# Fitting a minibinder to a recombinase surface

The surface this binder covers is a largely hydrophobic helical face, bordered by loops and scattered charged side chains. It belongs to the target, a recombinase family protein from Pseudomonadota, and the sequence here may represent just one domain.

Target sequence: MARTFAYCRVSTADQTTDNQVREIAAAEFAIDPKRVVEETVSGSVAALERAGFARLVDRLEAEDVLIVTKLDRLGRNAMDVRATVERLAADGVRVHCLALGGVDLTSAAGKMTMGVLSAVAEFERDLLI

Starting binder: GEEERERLKREFKKAVLRREIAEQERRLERARRRGDEEEARETEEILRGLRALLEGAEKGEPPEDEQSKIVKALIDEMFEMVEKLLQ

Co-folded model of the target and the binder:
Amino acid sequence: MARTFAYCRVSTADQTTDNQVREIAAAEFAIDPKRVVEETVSGSVAALERAGFARLVDRLEAEDVLIVTKLDRLGRNAMDVRATVERLAADGVRVHCLALGGVDLTSAAGKMTMGVLSAVAEFERDLLI
Amino acid sequence: GEEERERLKREFKKAVLRREIAEQERRLERARRRGDEEEARETEEILRGLRALLEGAEKGEPPEDEQSKIVKALIDEMFEMVEKLLQ
């Protein structure tokens, strides 16, 4: 069976990840509590620079599944999200984002979505000029 | 207010879709030059979906098929992230 992990993040210590965990359970992903990774870290920090996320990525193996509720769990901006998903896909990890209807961003079905993400990254660069 | 935000979000969606359509059109031209029929067919299917989304965004109509709904949700998420970066 494929192992399923969840990554949950809040920006301040007085927030909680409980609603994210409940949302994942309501979407019918049965997740072993030891595979729910939670951390407090600013969304402005690149995903692989977040200590908890980096350790999670090191644990993940081919055919594992990663669930997040929103895209800002996977990166600080569009380029970071794209790089993170591409890294996980290269490792054979499937990535689902519940805000996107639970689509597997690493699948062939996610290809159009990932192309649009690249266009957003280009738009973001133009905004900062 | 809320009306200005919705206008900016719609302009953002149209701008993003136009950029991706242009990139996919270049990709299609390259695929046809190489005789890569599989890539051309894939790119044409992607373009059909993107053009339908752009047309819907211009008319203010919601997407009807599942993949288009997913792309709209992505753009909505990204607009929110861009909005936070500018705060």

The binder has 87 residues and meets the target mainly through its first and third helices. All structures and binding effects described here are computed, not measured. Each mutant is compared with the working design, the best one found up to that point.

## 1. Arg19Gln and Glu42Gln

If we introduce Arg19Gln and Glu42Gln, should we expect the binder to improve?

Prediction: No, expect a decline.

Arg19, in helix 1, lies against the target's Phe123 and forms a salt bridge with its Asp126. Glu42, in helix 2, pairs with target Lys111. Gln19 instead touches target Ala119 and hydrogen-bonds to Glu122, while Gln42 only grazes Lys111. Neutral amides seem poor substitutes for these charge pairs, though the two costs cannot be separated.

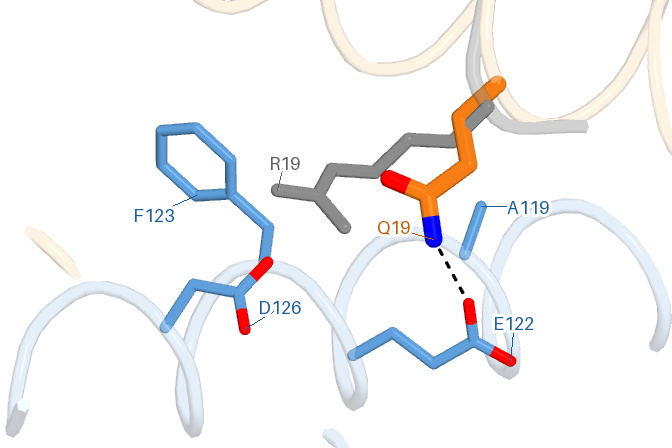
Arg19Gln near target Ala119, Glu122, Phe123 and Asp126, with the old side chain gray, the new one orange and target residues blue. Here and below, any dashes link polar atoms that lie close in one sampled model; the text counts only contacts that most of the models share.

## 2. Ile70Ala and Glu77Gln

Is binding to the target lower or higher after Ile70Ala and Glu77Gln?

Prediction: Higher.

Both positions are in helix 3. Ile70 touches the target's Val103 and Thr113, whereas alanine meets its Leu100. Gln77 keeps the glutamate's hydrogen bond to the backbone of target Leu71 and rests against that residue, leaving Lys70 and Ala99. Binder Leu74 now reaches Leu71 too. Less bulk at 70 or a neutral group at 77 may let the helix settle better. Both changes enter the working design.

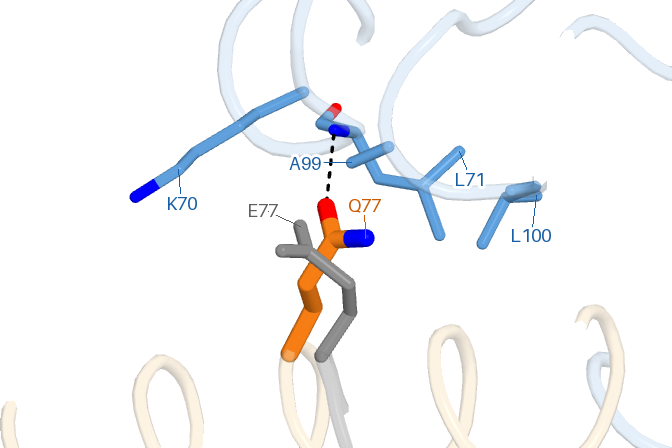
Glu77Gln beside target Lys70, Leu71, Ala99 and Leu100.

## 3. Met78Ile

Does binding get worse or better with Met78Ile?

Prediction: Much worse, most likely.

From helix 3, Met78 reaches among the target's Leu71, Ala78, Leu117 and Val120. Isoleucine loses Leu117, and binder Phe12 and Val82 lose their contacts with target Val120 and Glu124, respectively. Isoleucine is hydrophobic too, but it is shorter and branches near the backbone, so this pocket probably needs methionine's reach and flexibility.

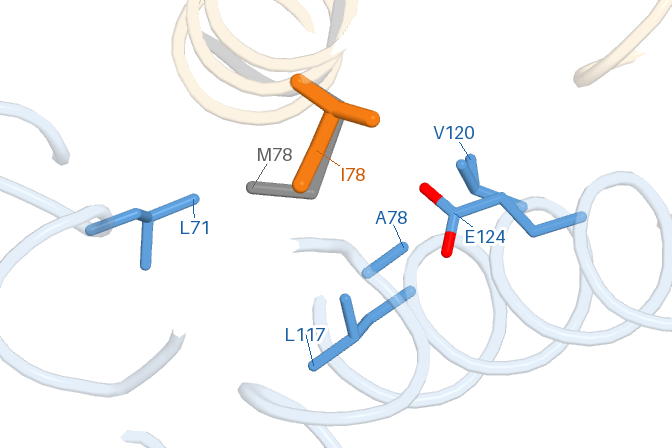
Met78Ile among target Leu71, Ala78, Leu117, Val120 and Glu124.

## 4. Arg27Lys

Is Arg27Lys an upgrade?

Prediction: No, more of a sidegrade.

In the working design, neither side chain at this helix 1 position keeps in contact with the target, and the charge stays positive. Elsewhere, binder Ile46 gains target Met112, while binder Gln67 loses Ala109 and Met112 and binder Met78 loses Leu117. These shifts have no evident net effect, and Arg27 stays.

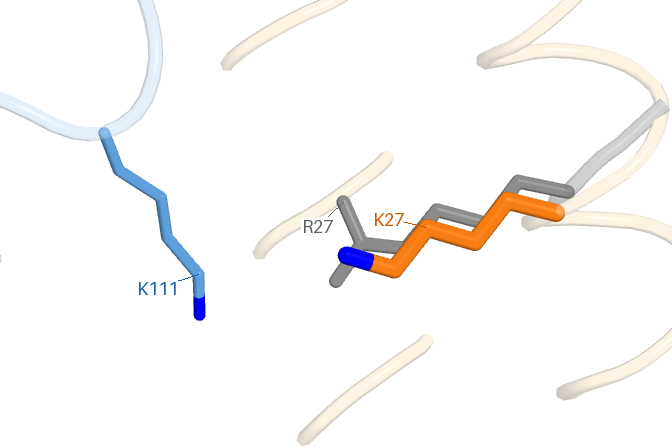
Arg27Lys with target Lys111.

## 5. Ala73Glu

If we introduce Ala73Glu, should we expect the binder to improve?

Prediction: No, expect no meaningful change.

Ala73, in helix 3, touches the target's loop residue Leu100, and glutamate does likewise. At this edge of the interface, the added carboxylate can probably stay in water, neither finding a partner nor paying for burial.

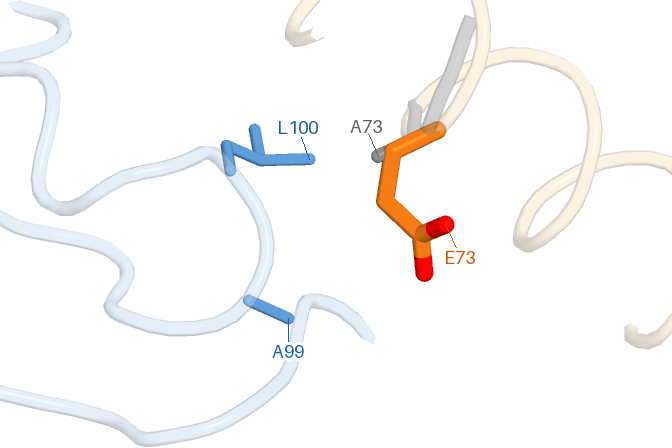
Ala73Glu beside target Ala99 and Leu100.

## 6. Leu50Val and Ala70Val

Is binding lower or higher after Leu50Val and Ala70Val?

Prediction: Lower.

In helix 2, the shorter Val50 retains leucine's contact with target Met112. Val70 keeps target Leu100 and adds Val103 and Thr113, but binder Ala73 and Leu74 both lose Leu100. Extra bulk at 70 may hold helix 3 away from that loop, consistent with the earlier gain when isoleucine was removed. Valine also suits helices less well than either residue it replaces, so both changes are suspects.

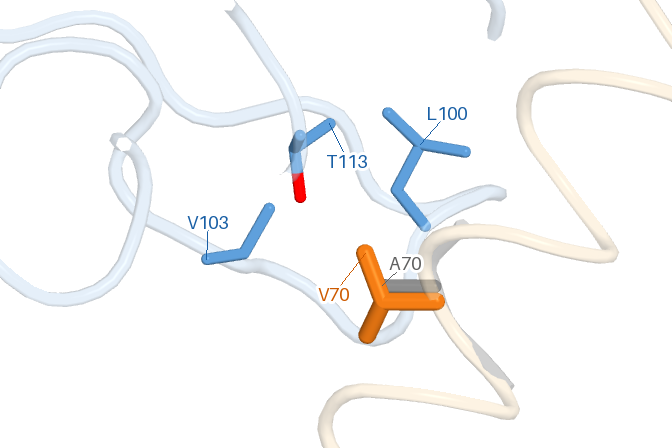
Ala70Val near target Leu100, Val103 and Thr113.

## 7. Ile75Tyr and Met81Gln

Does binding get worse or better with Ile75Tyr and Met81Gln?

Prediction: Much worse, most likely.

In helix 3, Ile75 sits against the target's Val116, and Met81 lies along its Asp72, Arg76 and Asn77. The mutant cannot be placed reliably on the target, so its contacts are unknown. A tyrosine ring could crowd the space beside Val116, but this pair of changes cannot establish the cause.

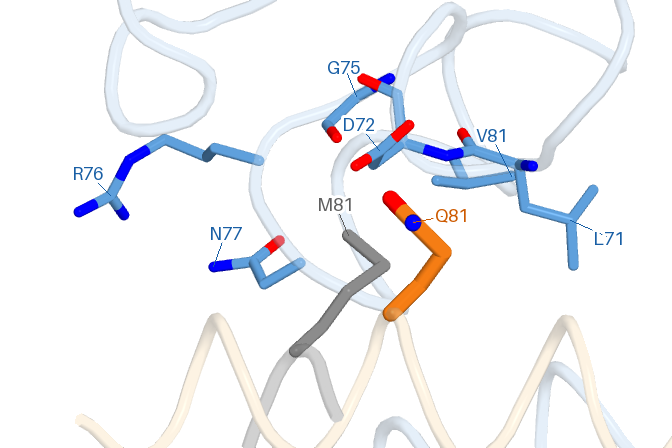
Met81Gln, laid onto the working design's pose, near target Leu71, Asp72, Gly75, Arg76, Asn77 and Val81.

## 8. Met78Asp

Is Met78Asp an upgrade?

Prediction: No, a severe downgrade.

No dependable binding arrangement emerges. Aspartate is short and charged, so it would probably leave the pocket formed by target Leu71, Ala78, Leu117 and Val120 underfilled while burying a carboxylate. Together with the isoleucine mutant, this suggests that both shape and hydrophobicity matter here.

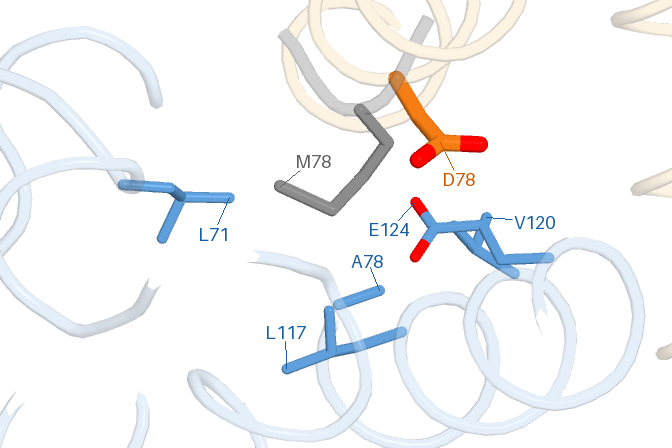
Met78Asp with target Leu71, Ala78, Leu117, Val120 and Glu124.

## 9. Ala73Ser

If we introduce Ala73Ser, should we expect the binder to improve?

Prediction: No, expect much the same binding.

Serine trades alanine's contact with target Leu100 for a hydrogen bond to the backbone of Ala99. Binder Leu74, Met78 and Val82 also lose touch with target Leu100, Leu117 and Glu124, respectively. The new bond may offset those losses. As with glutamate, position 73 appears tolerant.

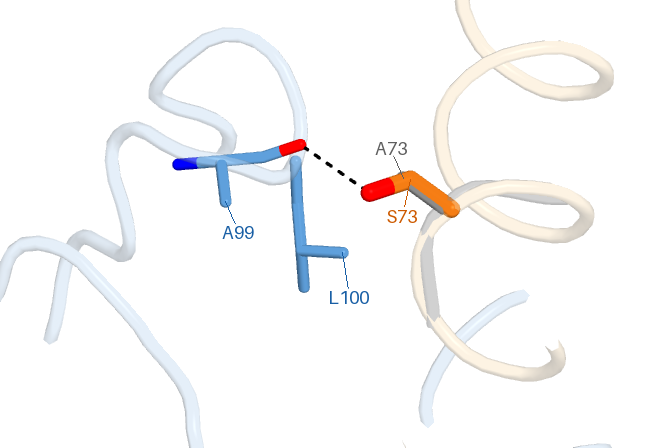
Ala73Ser beside target Ala99 and Leu100.

## 10. Leu74Ile and Leu86Phe

Is binding lower or higher after Leu74Ile and Leu86Phe?

Prediction: Much lower.

Leu74, on the binding face of helix 3, nestles among the target's Leu71, Leu100, Thr113, Val116 and Leu117. Isoleucine loses Val116, and binder Ala70 loses Leu100. At the helix's end, Leu86 only brushes target Leu127 and Leu128, while Phe86 rests on Leu127. Altered branching at the central position 74 is the likelier problem, although phenylalanine may contribute.

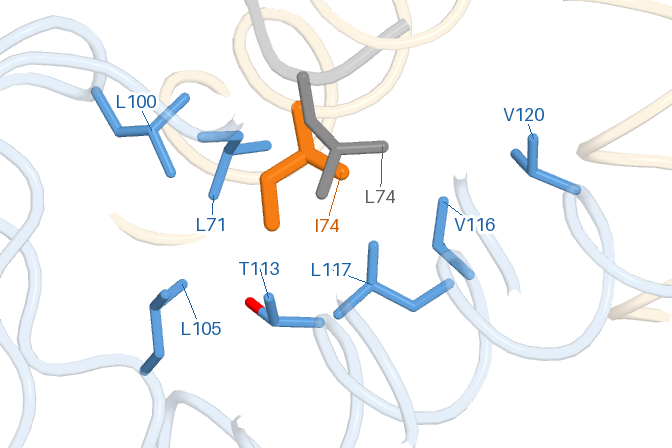
Leu74Ile among target Leu71, Leu100, Leu105, Thr113, Val116, Leu117 and Val120.

## 11. Phe12Leu and Gln77Lys

Does binding get worse or better with Phe12Leu and Gln77Lys?

Prediction: Much worse, most likely.

Phe12, in helix 1, covers target Val120 and Phe123, while Gln77 hydrogen-bonds to the backbone of target Leu71. The mutant's position on the target is too uncertain to show new contacts. Leucine offers less surface than the aromatic ring, and lysine would bring positive charge near the target's Lys70. Either or both could be responsible.

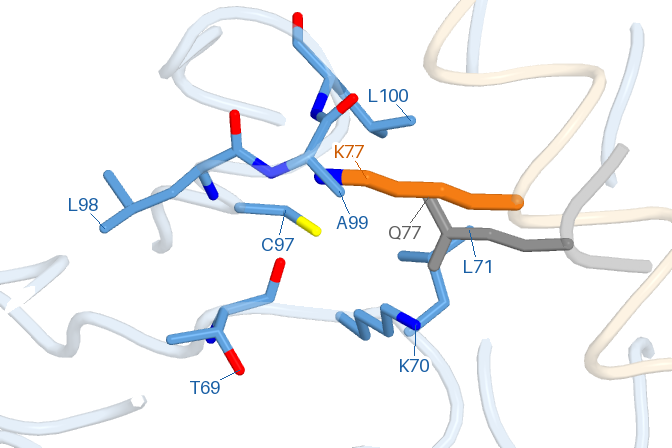
Gln77Lys, laid onto the working design's pose, near target Thr69, Lys70, Leu71, Cys97, Leu98, Ala99 and Leu100.

## 12. Met81Ser

Is Met81Ser an upgrade?

Prediction: No, it is a sideways move.

Serine gives up methionine's contacts along target Asp72, Arg76 and Asn77, only skimming Arg76, Asn77 and Glu124. Binder Gln67 loses its hydrogen bond to the backbone of target Ala109. Perhaps in compensation, binder Val82 gains target Phe123, and binder Leu85 and Leu86 gain Leu127. This tolerance points toward Tyr75 as the trouble in mutant 7, though serine is not glutamine.

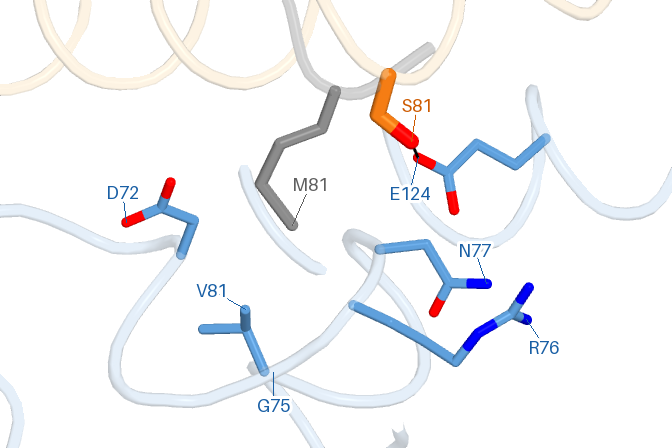
Met81Ser near target Asp72, Gly75, Arg76, Asn77, Val81 and Glu124.

## 13. Val82Leu

If we introduce Val82Leu, should we expect the binder to improve?

Prediction: Yes, improvement expected.

Late in helix 3, Val82 lies against the target's charged Glu124. The longer leucine reaches target Leu127 instead. This hydrophobic pairing probably shields more nonpolar surface from water, and leucine also favors helix formation. Leu82 joins the working design.

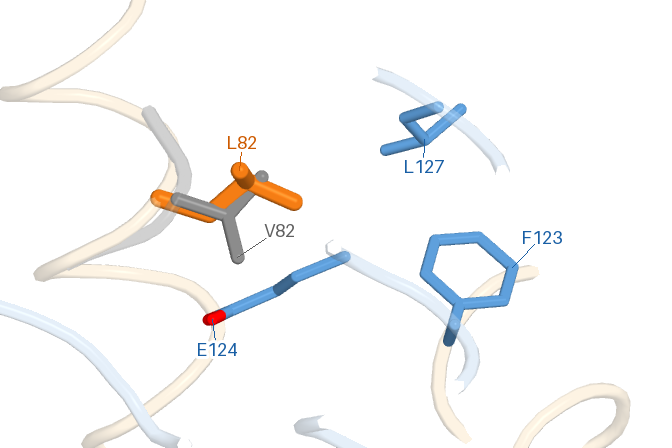
Val82Leu beside target Phe123, Glu124 and Leu127.

## 14. Leu82Met

Is binding lower or higher after Leu82Met?

Prediction: Neither; essentially the same.

Methionine keeps the contact with target Leu127 and adds Phe123. Reaching Leu127 with a hydrophobic side chain seems to be what matters, and both residues manage it. Leu82 stays.

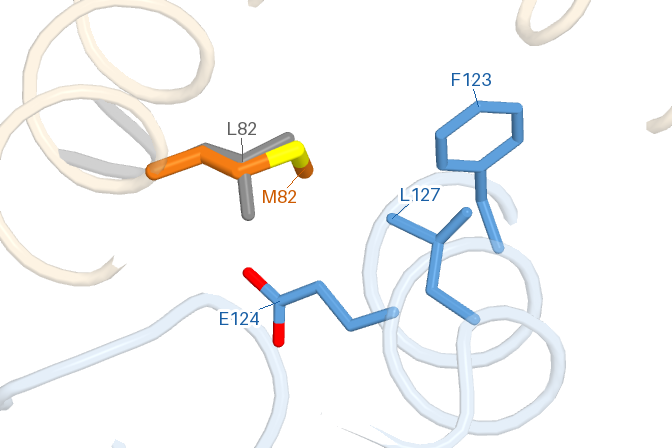
Leu82Met beside target Phe123, Glu124 and Leu127.

## 15. Phe12Leu and Glu42Leu

Does binding get worse or better with Phe12Leu and Glu42Leu?

Prediction: Worse, most likely.

Leu12 keeps target Phe123 but loses Val120, and binder Ala15 and Arg19 slip off Phe123 as binder Phe79 gains it. Leu42 gives up the salt bridge to target Lys111 with no lasting replacement. Either loss could explain the decline. Because a bound arrangement survives with Leu12 here, Lys77 probably contributed to the larger drop in mutant 11.

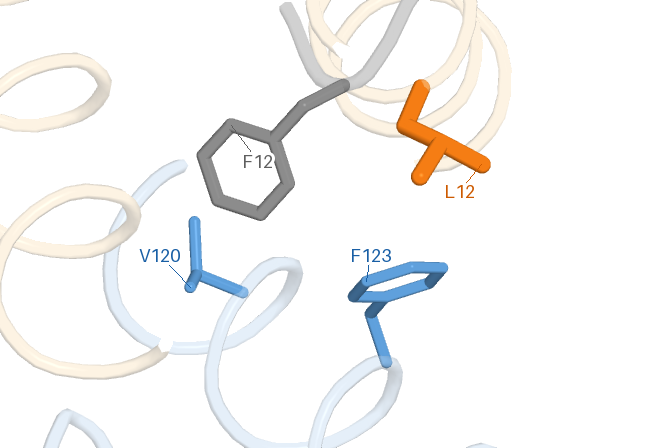
Phe12Leu with target Val120 and Phe123.

## 16. Glu20Asp

Is Glu20Asp an upgrade?

Prediction: No, more of a sidegrade.

Glu20, in helix 1, lies across the target's Gly115 and Val116. Aspartate keeps both, adds Ala119 and makes a hydrogen bond to the backbone of Val116. The contacts do not explain why these additions bring no gain, but either acidic side chain appears to fit.

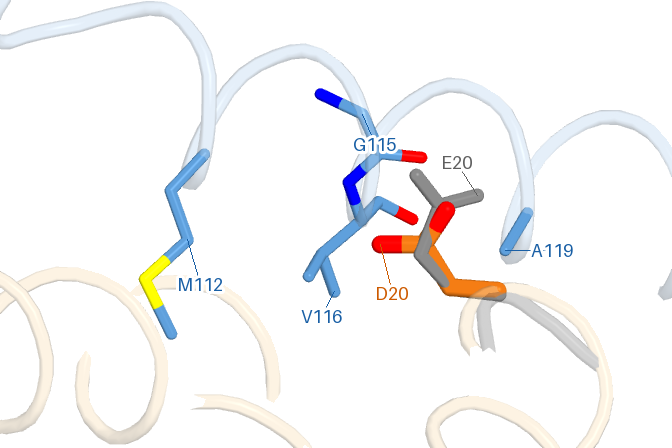
Glu20Asp near target Met112, Gly115, Val116 and Ala119.

## 17. Leu74Gln

If we introduce Leu74Gln, should we expect the binder to improve?

Prediction: No, expect a steep decline.

Glutamine still touches target Leu71, Leu100, Thr113 and Val116 and adds a hydrogen bond to the backbone of Thr113, but it loses Leu117. Binder Val71 loses Thr113, and binder Arg27 comes near the like-charged target Lys111. The new bond probably cannot repay the cost of burying an amide in this greasy pocket. This single change shows how sensitive position 74 is.

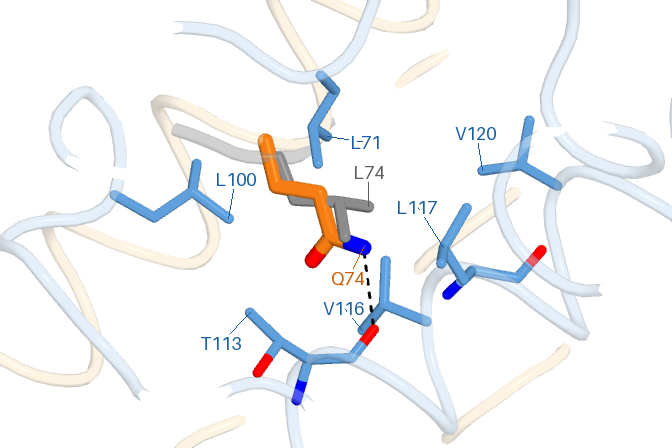
Leu74Gln among target Leu71, Leu100, Thr113, Val116, Leu117 and Val120.

## 18. Arg19Gly and Glu20Ser

Is binding lower or higher after Arg19Gly and Glu20Ser?

Prediction: Lower.

Glycine removes the contact with target Phe123 and the salt bridge to Asp126, scarcely reaching Ala119. Ser20 only brushes target Gly115, Val116 and Ala119. Elsewhere, binder Glu42 leans onto target Lys111 and binder Val71 loses Thr113. The two changes probably leave helix 1 with too little grip, and glycine may also destabilize it.

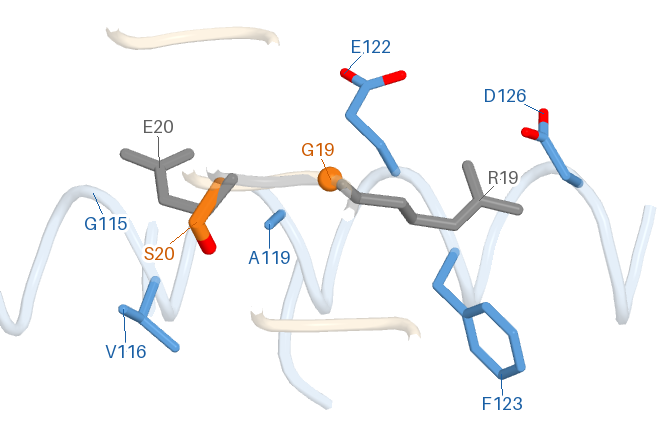
Arg19Gly and Glu20Ser near target Gly115, Val116, Ala119, Glu122, Phe123 and Asp126.

## The final design

The best design overall is mutant 13, which carries Ile70Ala, Glu77Gln and Val82Leu. It is predicted to bind far better than the starting design, and its interface is modelled with confidence.

Final binder: GEEERERLKREFKKAVLRREIAEQERRLERARRRGDEEEARETEEILRGLRALLEGAEKGEPPEDEQSKAVKALIDQMFEMLEKLLQ

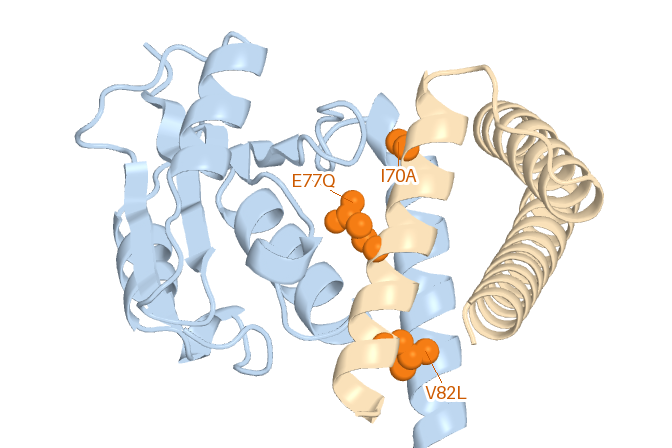
The final complex, with the target pale blue, the binder pale orange and side chains that differ from the start as orange spheres.

## What this target wants

The predictions favor a closely fitted hydrophobic center on helix 3: binder Leu74 and Met78, filling the surface around target Leu71, Val116, Leu117 and Val120. They also favor leucine or methionine at binder position 82, long enough to reach target Leu127, and the combination of a small Ala70 with a neutral Gln77 beside the target's loops.

Paired changes give less direct support for keeping binder Phe12 over target Val120 and Phe123, Ile75 against Val116, and the salt bridges from binder Arg19 to Asp126 and binder Glu42 to Lys111. Binder positions 20, 27, 73 and 81 each accept the single changes tried.

The predictions argue most clearly against glutamine at 74 and against isoleucine or aspartate at 78. Isoleucine at 74, added bulk at 70 or 75, and positive charge at 77 are also suspect. Shape and chemistry in the central pockets appear to count for more than extra contacts or hydrogen bonds.